Biochemist: The target is a SpoIIAA-like protein from Mariprofundus.

Its sequence is MPHSIVWEPEGIFRAFSGIVSGEEILESNLVLYDDVRFESARYIINNFTEISGHAIEPDHLSAFASTDEMISQLKHEFKIALIVPQDAYVGLARRLCAITNNKLFEYRIFNTVDDARKWVKISSE

The starting minibinder is MSKETRKLKRAAKITRRRRRKGVPGPELAAVKFMARGYKKVRKNPKERKEYLKEALKINYEFAKERKKQ

Structure prediction before any mutation:
Amino acid sequence: MPHSIVWEPEGIFRAFSGIVSGEEILESNLVLYDDVRFESARYIINNFTEISGHAIEPDHLSAFASTDEMISQLKHEFKIALIVPQDAYVGLARRLCAITNNKLFEYRIFNTVDDARKWVKISSE
Amino acid sequence: MSKETRKLKRAAKITRRRRRKGVPGPELAAVKFMARGYKKVRKNPKERKEYLKEALKINYEFAKERKKQ
Repeated sequence: MPHSIVWEPEGIFRAFSGIVSGEEILESNLVLYDDVRFESARYIINNFTEISGHAIEPDHLSAFASTDEMISQLKHEFKIALIVPQDAYVGLARRLCAITNNKLFEYRIFNTVDDARKWVKISSE
Repeated sequence: MSKETRKLKRAAKITRRRRRKGVPGPELAAVKFMARGYKKVRKNPKERKEYLKEALKINYEFAKERKKQ
């Protein structure tokens, strides 16, 4: 259970620590999707800067993408920020972004919380 | 177990059987099929959670099966 979820007025801040598995993320996503606050959320910021390692496989990424695509059919525009701790994790994050063909969920990779927060606050007005 | 979760599990079982036998057929992973079922149960917290767990499991299992081929 090395992650936290903070519900904000317009979005979600989720921070991971320790060794993060694909199963932990799948279970965490279930918690998010099952929460009534998710329906009005406009973004999620996933902060991986404090992890010490991961056990995320390509089939975990495929499962995330398929589930996100399913959920997006019933949601408005939603921004997904992925904050990676270093260049070694960029490839994994890019693979997720590349396999998502989702019209309403927008994914973007960041190195810092500040940049991610600036991006998720950008209105599409 | 909700009707929609039973339908989802049945559809996955049929898809797996077709794949094992090499019989052509529609792909269960069609996002619209899963989304329609989710829409029907989403206002019932217990059924919604049950459906989401099954949908995640199925998506993960099919991703693993494609890797074996």

Every structure and binding outcome we discuss is a computed prediction rather than a measurement.

The first candidate is R48M+N59T. The binder's R48 lies against target D34, forming a salt bridge with it and a hydrogen bond to its backbone, while N59 touches target S66 and hydrogen-bonds to T67. What consequence does this pair have for binding?

Structural biologist: Predicted binding becomes weaker, so the starting design remains the parent sequence. No reliable bound arrangement emerges. Methionine cannot form a salt bridge, which may matter, but the two mutations' effects can't be separated here.

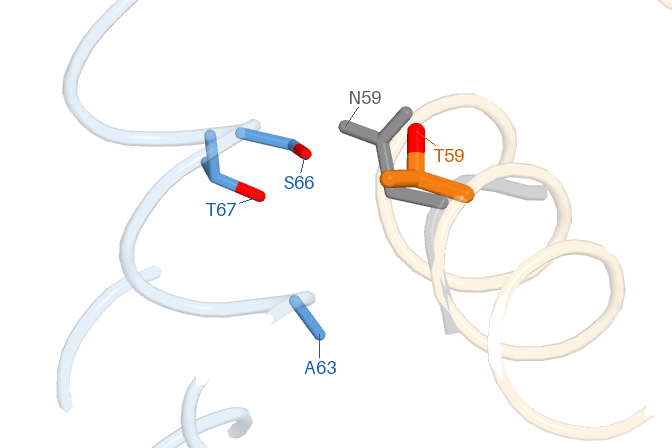
N59T overlaid on the parent's pose near target A63, S66 and T67, with the old side chain gray, the new one orange and target residues blue. Each close-up shows one of several predicted models, with close polar atoms joined by dashes; the text follows the consensus of the predictions, so the two can differ.

Biochemist: The binder's M34 rests on target M70, and its N59 meets target S66 and T67. Is M34L+N59L good or bad news for binding?

Structural biologist: It's predicted to be bad news. The binder's placement is too uncertain to read new contacts from, and either leucine, or the combination, could be responsible.

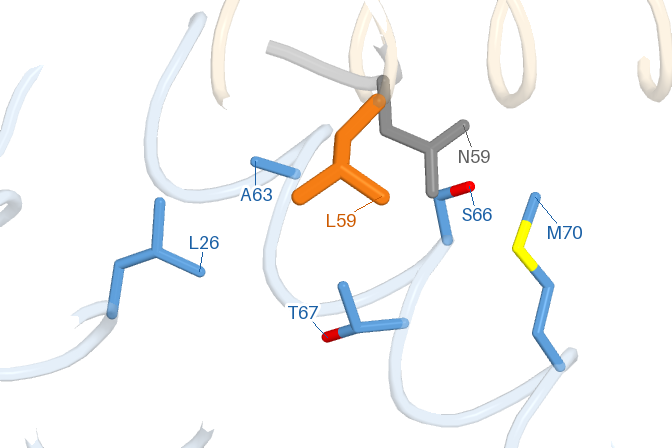
N59L with target L26, A63, S66, T67 and M70.

Biochemist: Binder A35 sits against target Q73, and binder K49 against target D34. In which direction does A35S+K49A shift affinity?

Structural biologist: Downward; affinity is expected to drop. There is no dependable pose to explain it. One mutation makes a small contact residue more polar and the other removes a positive charge beside an aspartate, so both are plausible causes.

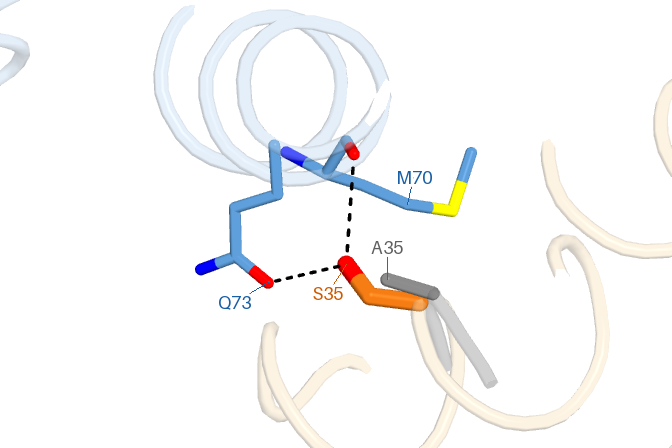
A35S with target M70 and Q73.

Biochemist: The binder's R42 only grazes target E39. Does R42I weaken or strengthen binding?

Structural biologist: It weakens predicted binding and leaves the docking uncertain. So faint a contact hardly explains that, though a long, positive side chain may suit the neighborhood of a glutamate better than a branched hydrocarbon does.

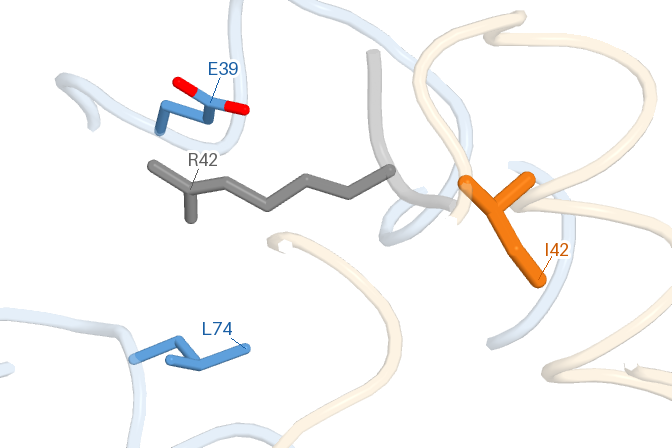
R42I overlaid on the parent's pose, with target E39 and L74.

Biochemist: Binder R42 and K67 just brush target E39 and D59, respectively. True or false: compared with the parent sequence, R42K+K67A changes binding very little.

Structural biologist: True, as modelled, and the parent sequence stays. K42 skims target L74, A67 settles against target D59, and the binder's A63 gains contact with the target's A63, while N59 loses its hydrogen bond to target T67. These small changes may cancel, and lysine preserves the charge at position 42.

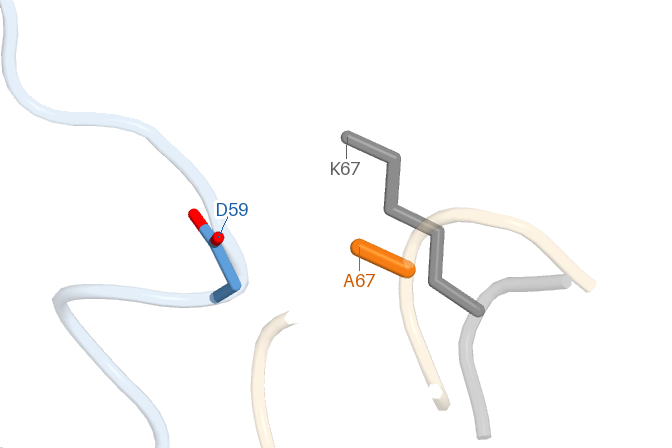
K67A with target D59.

Biochemist: Binder L56 nestles against target L30 and T67, and binder K64 against target D59. What is the net effect of L56Y+K64A?

Structural biologist: A net loss in predicted binding, without a trustworthy pose. Tyrosine may bring a hydroxyl into a mostly nonpolar site, or the lysine's charge may be missed beside target D59. This candidate can't distinguish those explanations.

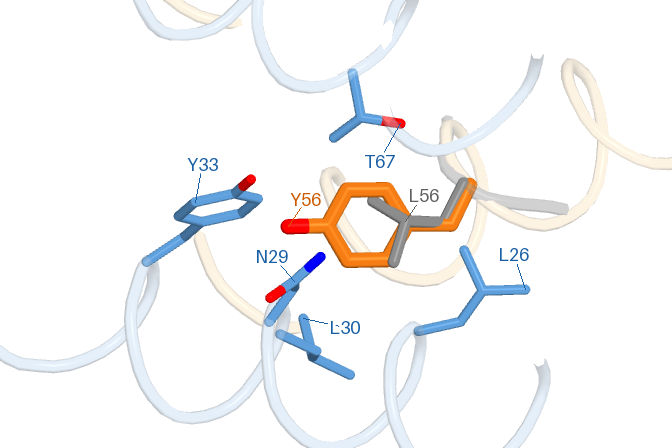
L56Y overlaid on the parent's pose, with target L26, N29, L30, Y33 and T67.

Biochemist: R48N replaces only the binder arginine that holds both the side chain and backbone of target D34. What does that do to binding?

Structural biologist: Binding is predicted to become weaker, and the complex is poorly defined. Asparagine can donate hydrogen bonds, but it is short and neutral, so I infer that arginine's reach or charge is useful here.

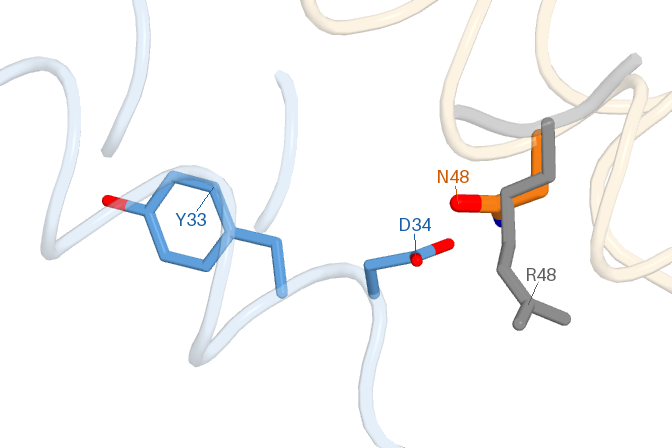
R48N overlaid on the parent's pose, with target Y33 and D34.

Biochemist: Binder V31 contacts target E69 and M70, while binder K32 scarcely reaches target Q73. Is V31I+K32D good or bad news?

Structural biologist: Good news for predicted binding, and this candidate becomes the parent sequence. I31 keeps valine's contacts and adds target S66, D32 hydrogen-bonds to target Q73, and binder R42 gains a salt bridge to target E39. Isoleucine's extra carbon may fill spare room, and aspartate is a good acceptor for a glutamine amide, but neither mutation can take the credit alone.

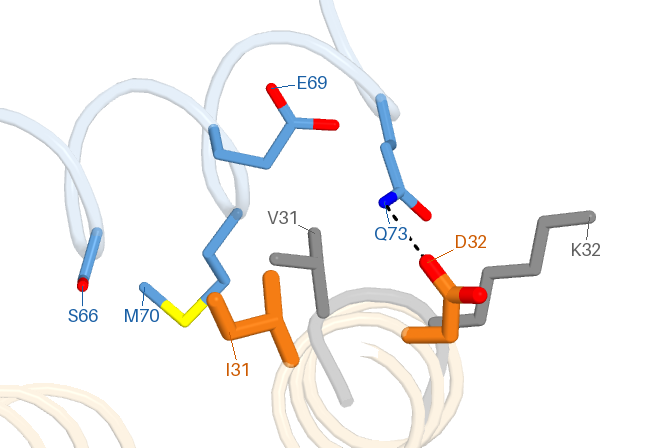
V31I+K32D with target S66, E69, M70 and Q73.

Biochemist: Further along that binder helix, A35 touches target Q73 and K39 touches target L74. Which way does A35W+K39I move affinity?

Structural biologist: Downward; predicted affinity drops sharply, and the binder finds no convincing placement. Tryptophan may be too bulky for a space that fits alanine, although losing the lysine could matter just as much.

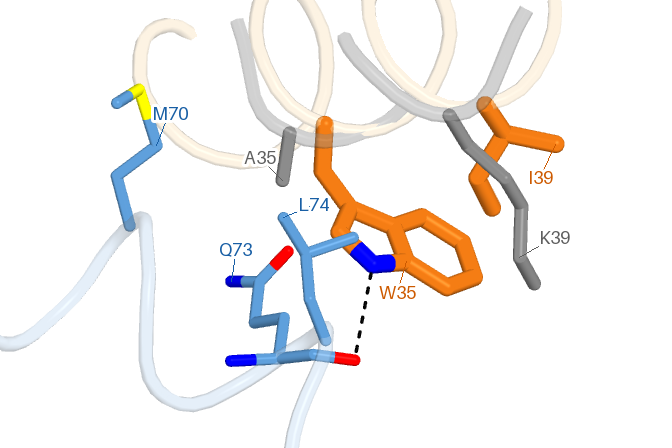
A35W+K39I with target M70, Q73 and L74.

Biochemist: The binder's A63 lies against target D59 and S62. Does A63G weaken or strengthen binding?

Structural biologist: It weakens it, by prediction. The new contacts are uncertain, but glycine removes the methyl group that meets the target and also tends to destabilize helices. Either could account for the loss.

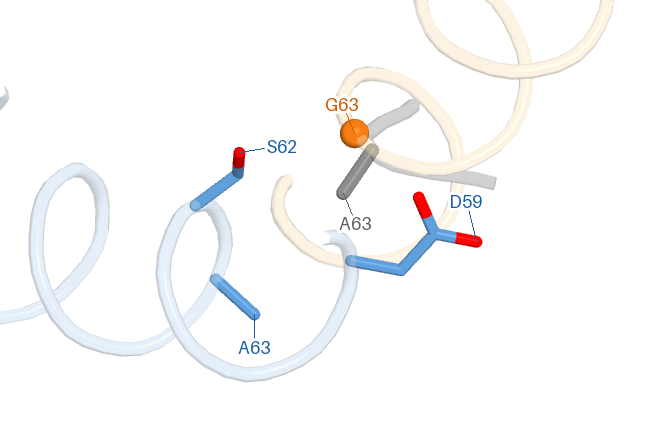
Binder A63G with target D59, S62 and A63.

Biochemist: Binder K39 leans on target L74. True or false: K39Q on its own changes binding very little.

Structural biologist: False; modelled binding deteriorates greatly, with no clear pose. The leucine contact doesn't explain so large an effect. Both this candidate and the one containing K39I remove a positive charge and shorten the side chain, so either property may be important.

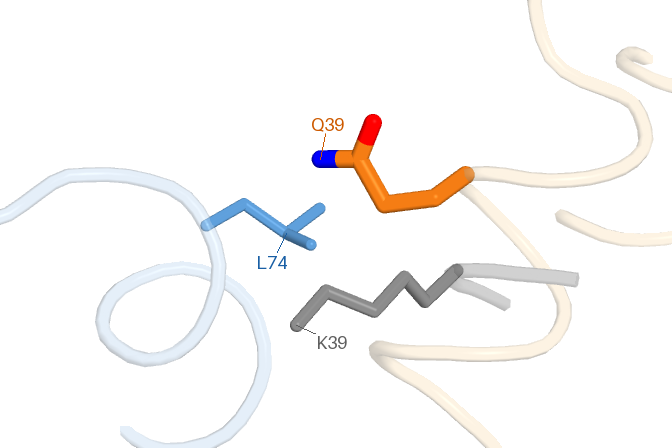
K39Q with target L74.

Biochemist: The binder's Y60 hydrogen-bonds to target E23 and H60, and its ring fits against target L26, H60 and A63. What is the net effect of Y60F?

Structural biologist: A net loss in computed binding. Phenylalanine keeps the ring contacts but cannot make the hydrogen bonds. Since the residues differ only by a hydroxyl, that group seems useful at this partly polar site.

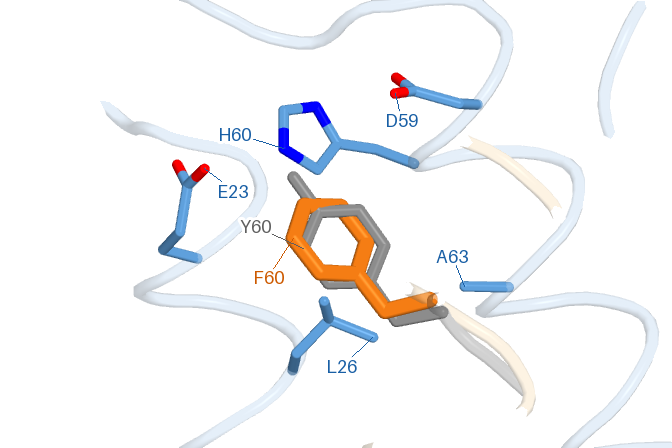
Y60F with target E23, L26, D59, H60 and A63.

Biochemist: In the current parent sequence, N59 touches target S66 but has no hydrogen bond to target T67. What consequence does N59L alone have?

Structural biologist: Predicted binding becomes much stronger, and this is the new parent sequence. L59 lies against both S66 and T67 of the target. Burying an amide without a partner is costly, so a similarly sized nonpolar residue probably fits better. That casts suspicion on M34L in the earlier pair, although the parent sequence differs between the two candidates.

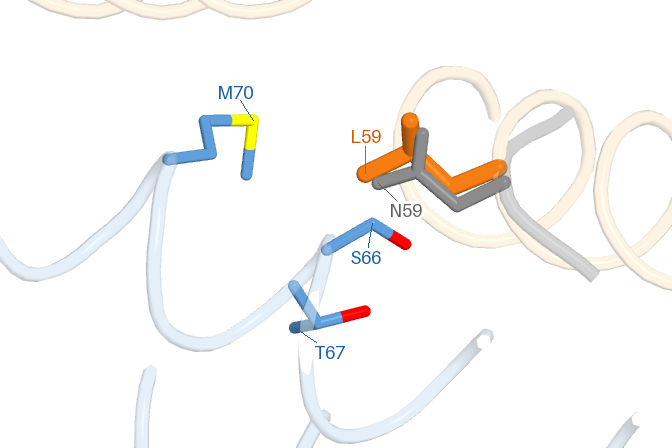
N59L with target S66, T67 and M70.

Biochemist: Binder L56 now contacts target L30, Y33 and T67. Is L56F good or bad news?

Structural biologist: Neither; predicted binding is about the same, so leucine stays. F56 keeps those contacts and reaches target L26, N29 and I71, while binder Y38 picks up target M70. The site apparently has room for a ring, but the cost of accommodating it may offset the wider contact.

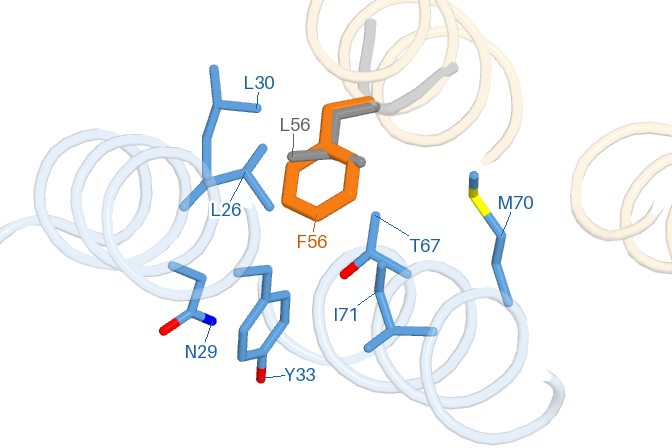
L56F with target L26, N29, L30, Y33, T67, M70 and I71.

Biochemist: Binder R48 has its salt bridge and backbone hydrogen bond with target D34, and binder L52 sits among target L30, Y33 and D34. Predict the direction in which R48K+L52F shifts affinity.

Structural biologist: Downward; expected affinity falls steeply, and no reliable complex emerges. Lysine keeps the charge but lacks arginine's broad hydrogen-bonding group, while phenylalanine may crowd its site. I can't assign the loss to either one.

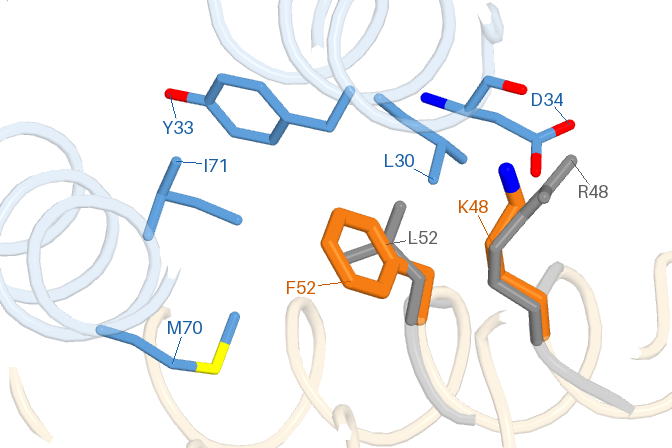
R48K+L52F overlaid on the parent's pose, with target L30, Y33, D34, M70 and I71.

Biochemist: The binder's Y38 rests on target L74. Does Y38L weaken or strengthen binding?

Structural biologist: It strengthens predicted binding, so L38 joins the parent sequence. It still touches target L74, and the salt bridge between binder R42 and target E39 disappears. Those contacts don't explain the gain; perhaps a smaller aliphatic side chain sits more comfortably against the target's leucine.

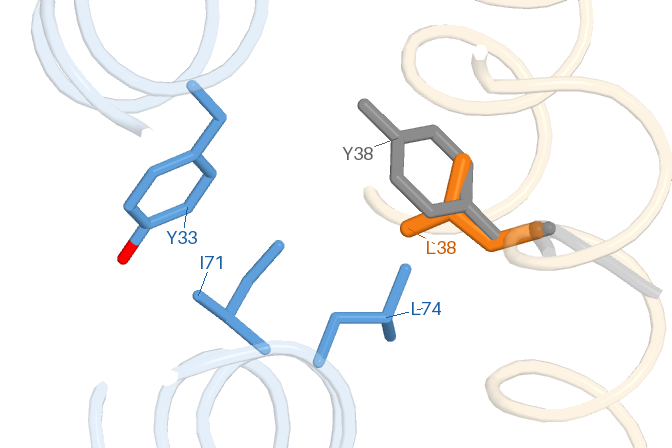
Y38L with target Y33, I71 and L74.

Biochemist: In this parent sequence, R48 makes only glancing contact with target D34 and V36. True or false: R48N changes binding very little here.

Structural biologist: False; predicted binding deteriorates severely. The binder adopts a different pose, and N48 has no consistent contact with the target. Arginine may help orient the binder toward this acidic spot, though its light contacts don't account for the size of the loss.

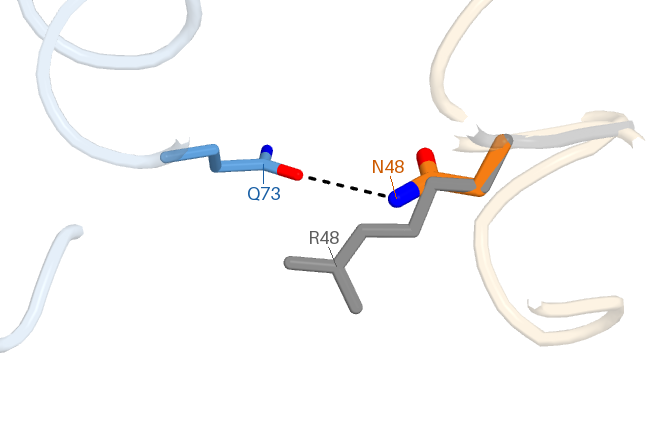
R48N with target Q73, with the parent binder overlaid on the candidate's pose.

Biochemist: Binder Y60 still hydrogen-bonds to target E23 and H60 and lies against target L26, H60 and A63. What is the net effect of Y60K?

Structural biologist: A large net loss in predicted binding, with the placement unresolved. Lysine could in principle pair with target E23, but it offers no flat ring. Together with the milder loss from Y60F, this suggests that both the ring and the hydroxyl contribute.

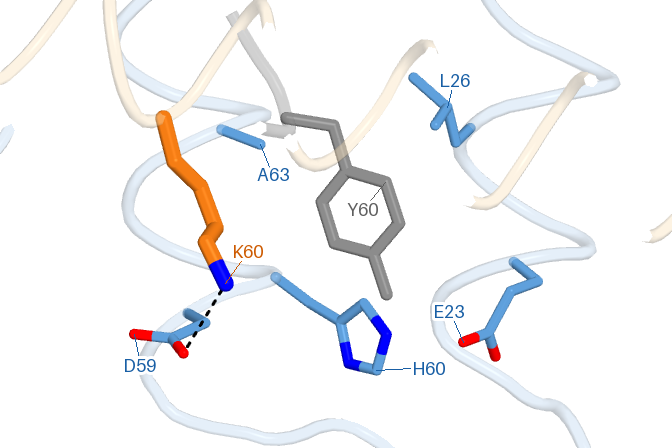
Y60K with target E23, L26, D59, H60 and A63.

Biochemist: The binder's K64 lies alongside target D59. What consequence does K64H have for binding?

Structural biologist: Essentially none is predicted, so lysine stays. H64 hydrogen-bonds to target D59, while binder Y60 loses its hydrogen bonds to target E23 and H60. The changes may offset each other, or those tyrosine bonds may matter less than Y60F suggests.

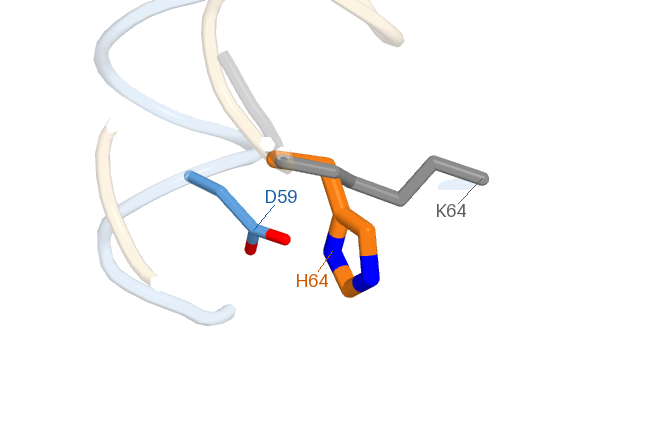
K64H with target D59.

Biochemist: Which design comes out best overall?

Structural biologist: The one carrying V31I+K32D+Y38L+N59L. It is predicted to bind far better than the starting design, and its interface is modelled with confidence.

Its sequence is MSKETRKLKRAAKITRRRRRKGVPGPELAAIDFMARGLKKVRKNPKERKEYLKEALKILYEFAKERKKQ

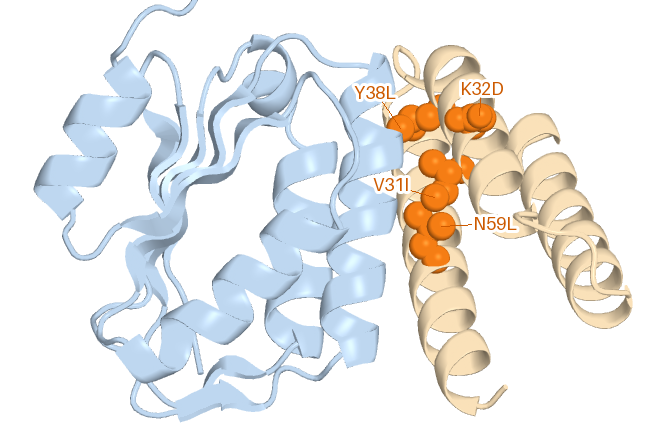
The whole final complex, with the target pale blue, the binder pale orange and the side chains that differ from the start as orange spheres.

Biochemist: What does this target want from a binder?

Structural biologist: The predictions favor two helices presenting a mostly aliphatic face. On the binder's second helix, I31 and M34 cover target M70, and L38 meets target L74. On its third, L52, A55, L56 and L59 together cover target L30, Y33, S66, T67 and M70. The clearest gain comes from leucine in place of asparagine at binder position 59, followed by leucine in place of tyrosine at 38. Binder I31 and D32 are supported only as a pair, and D32 reaches target Q73 while sitting near the like charge of target E69.

Around that core, the predictions favor tyrosine at binder position 60, with its ring against target L26 and its hydroxyl toward target E23 and H60. They also favor keeping the binder's A63 and its long, positive K39 and R48, and probably a positive residue at 42, even where the contacts look modest.

They argue against shortening and neutralizing those basic residues, putting glycine at binder position 63, or removing the ring or hydroxyl at 60. Extra bulk shows no predicted benefit at binder positions 35, 52 or 56: phenylalanine at 56 is merely tolerated, and the paired mutations that put aromatic rings at those sites all lose ground, though the rings alone can't be blamed.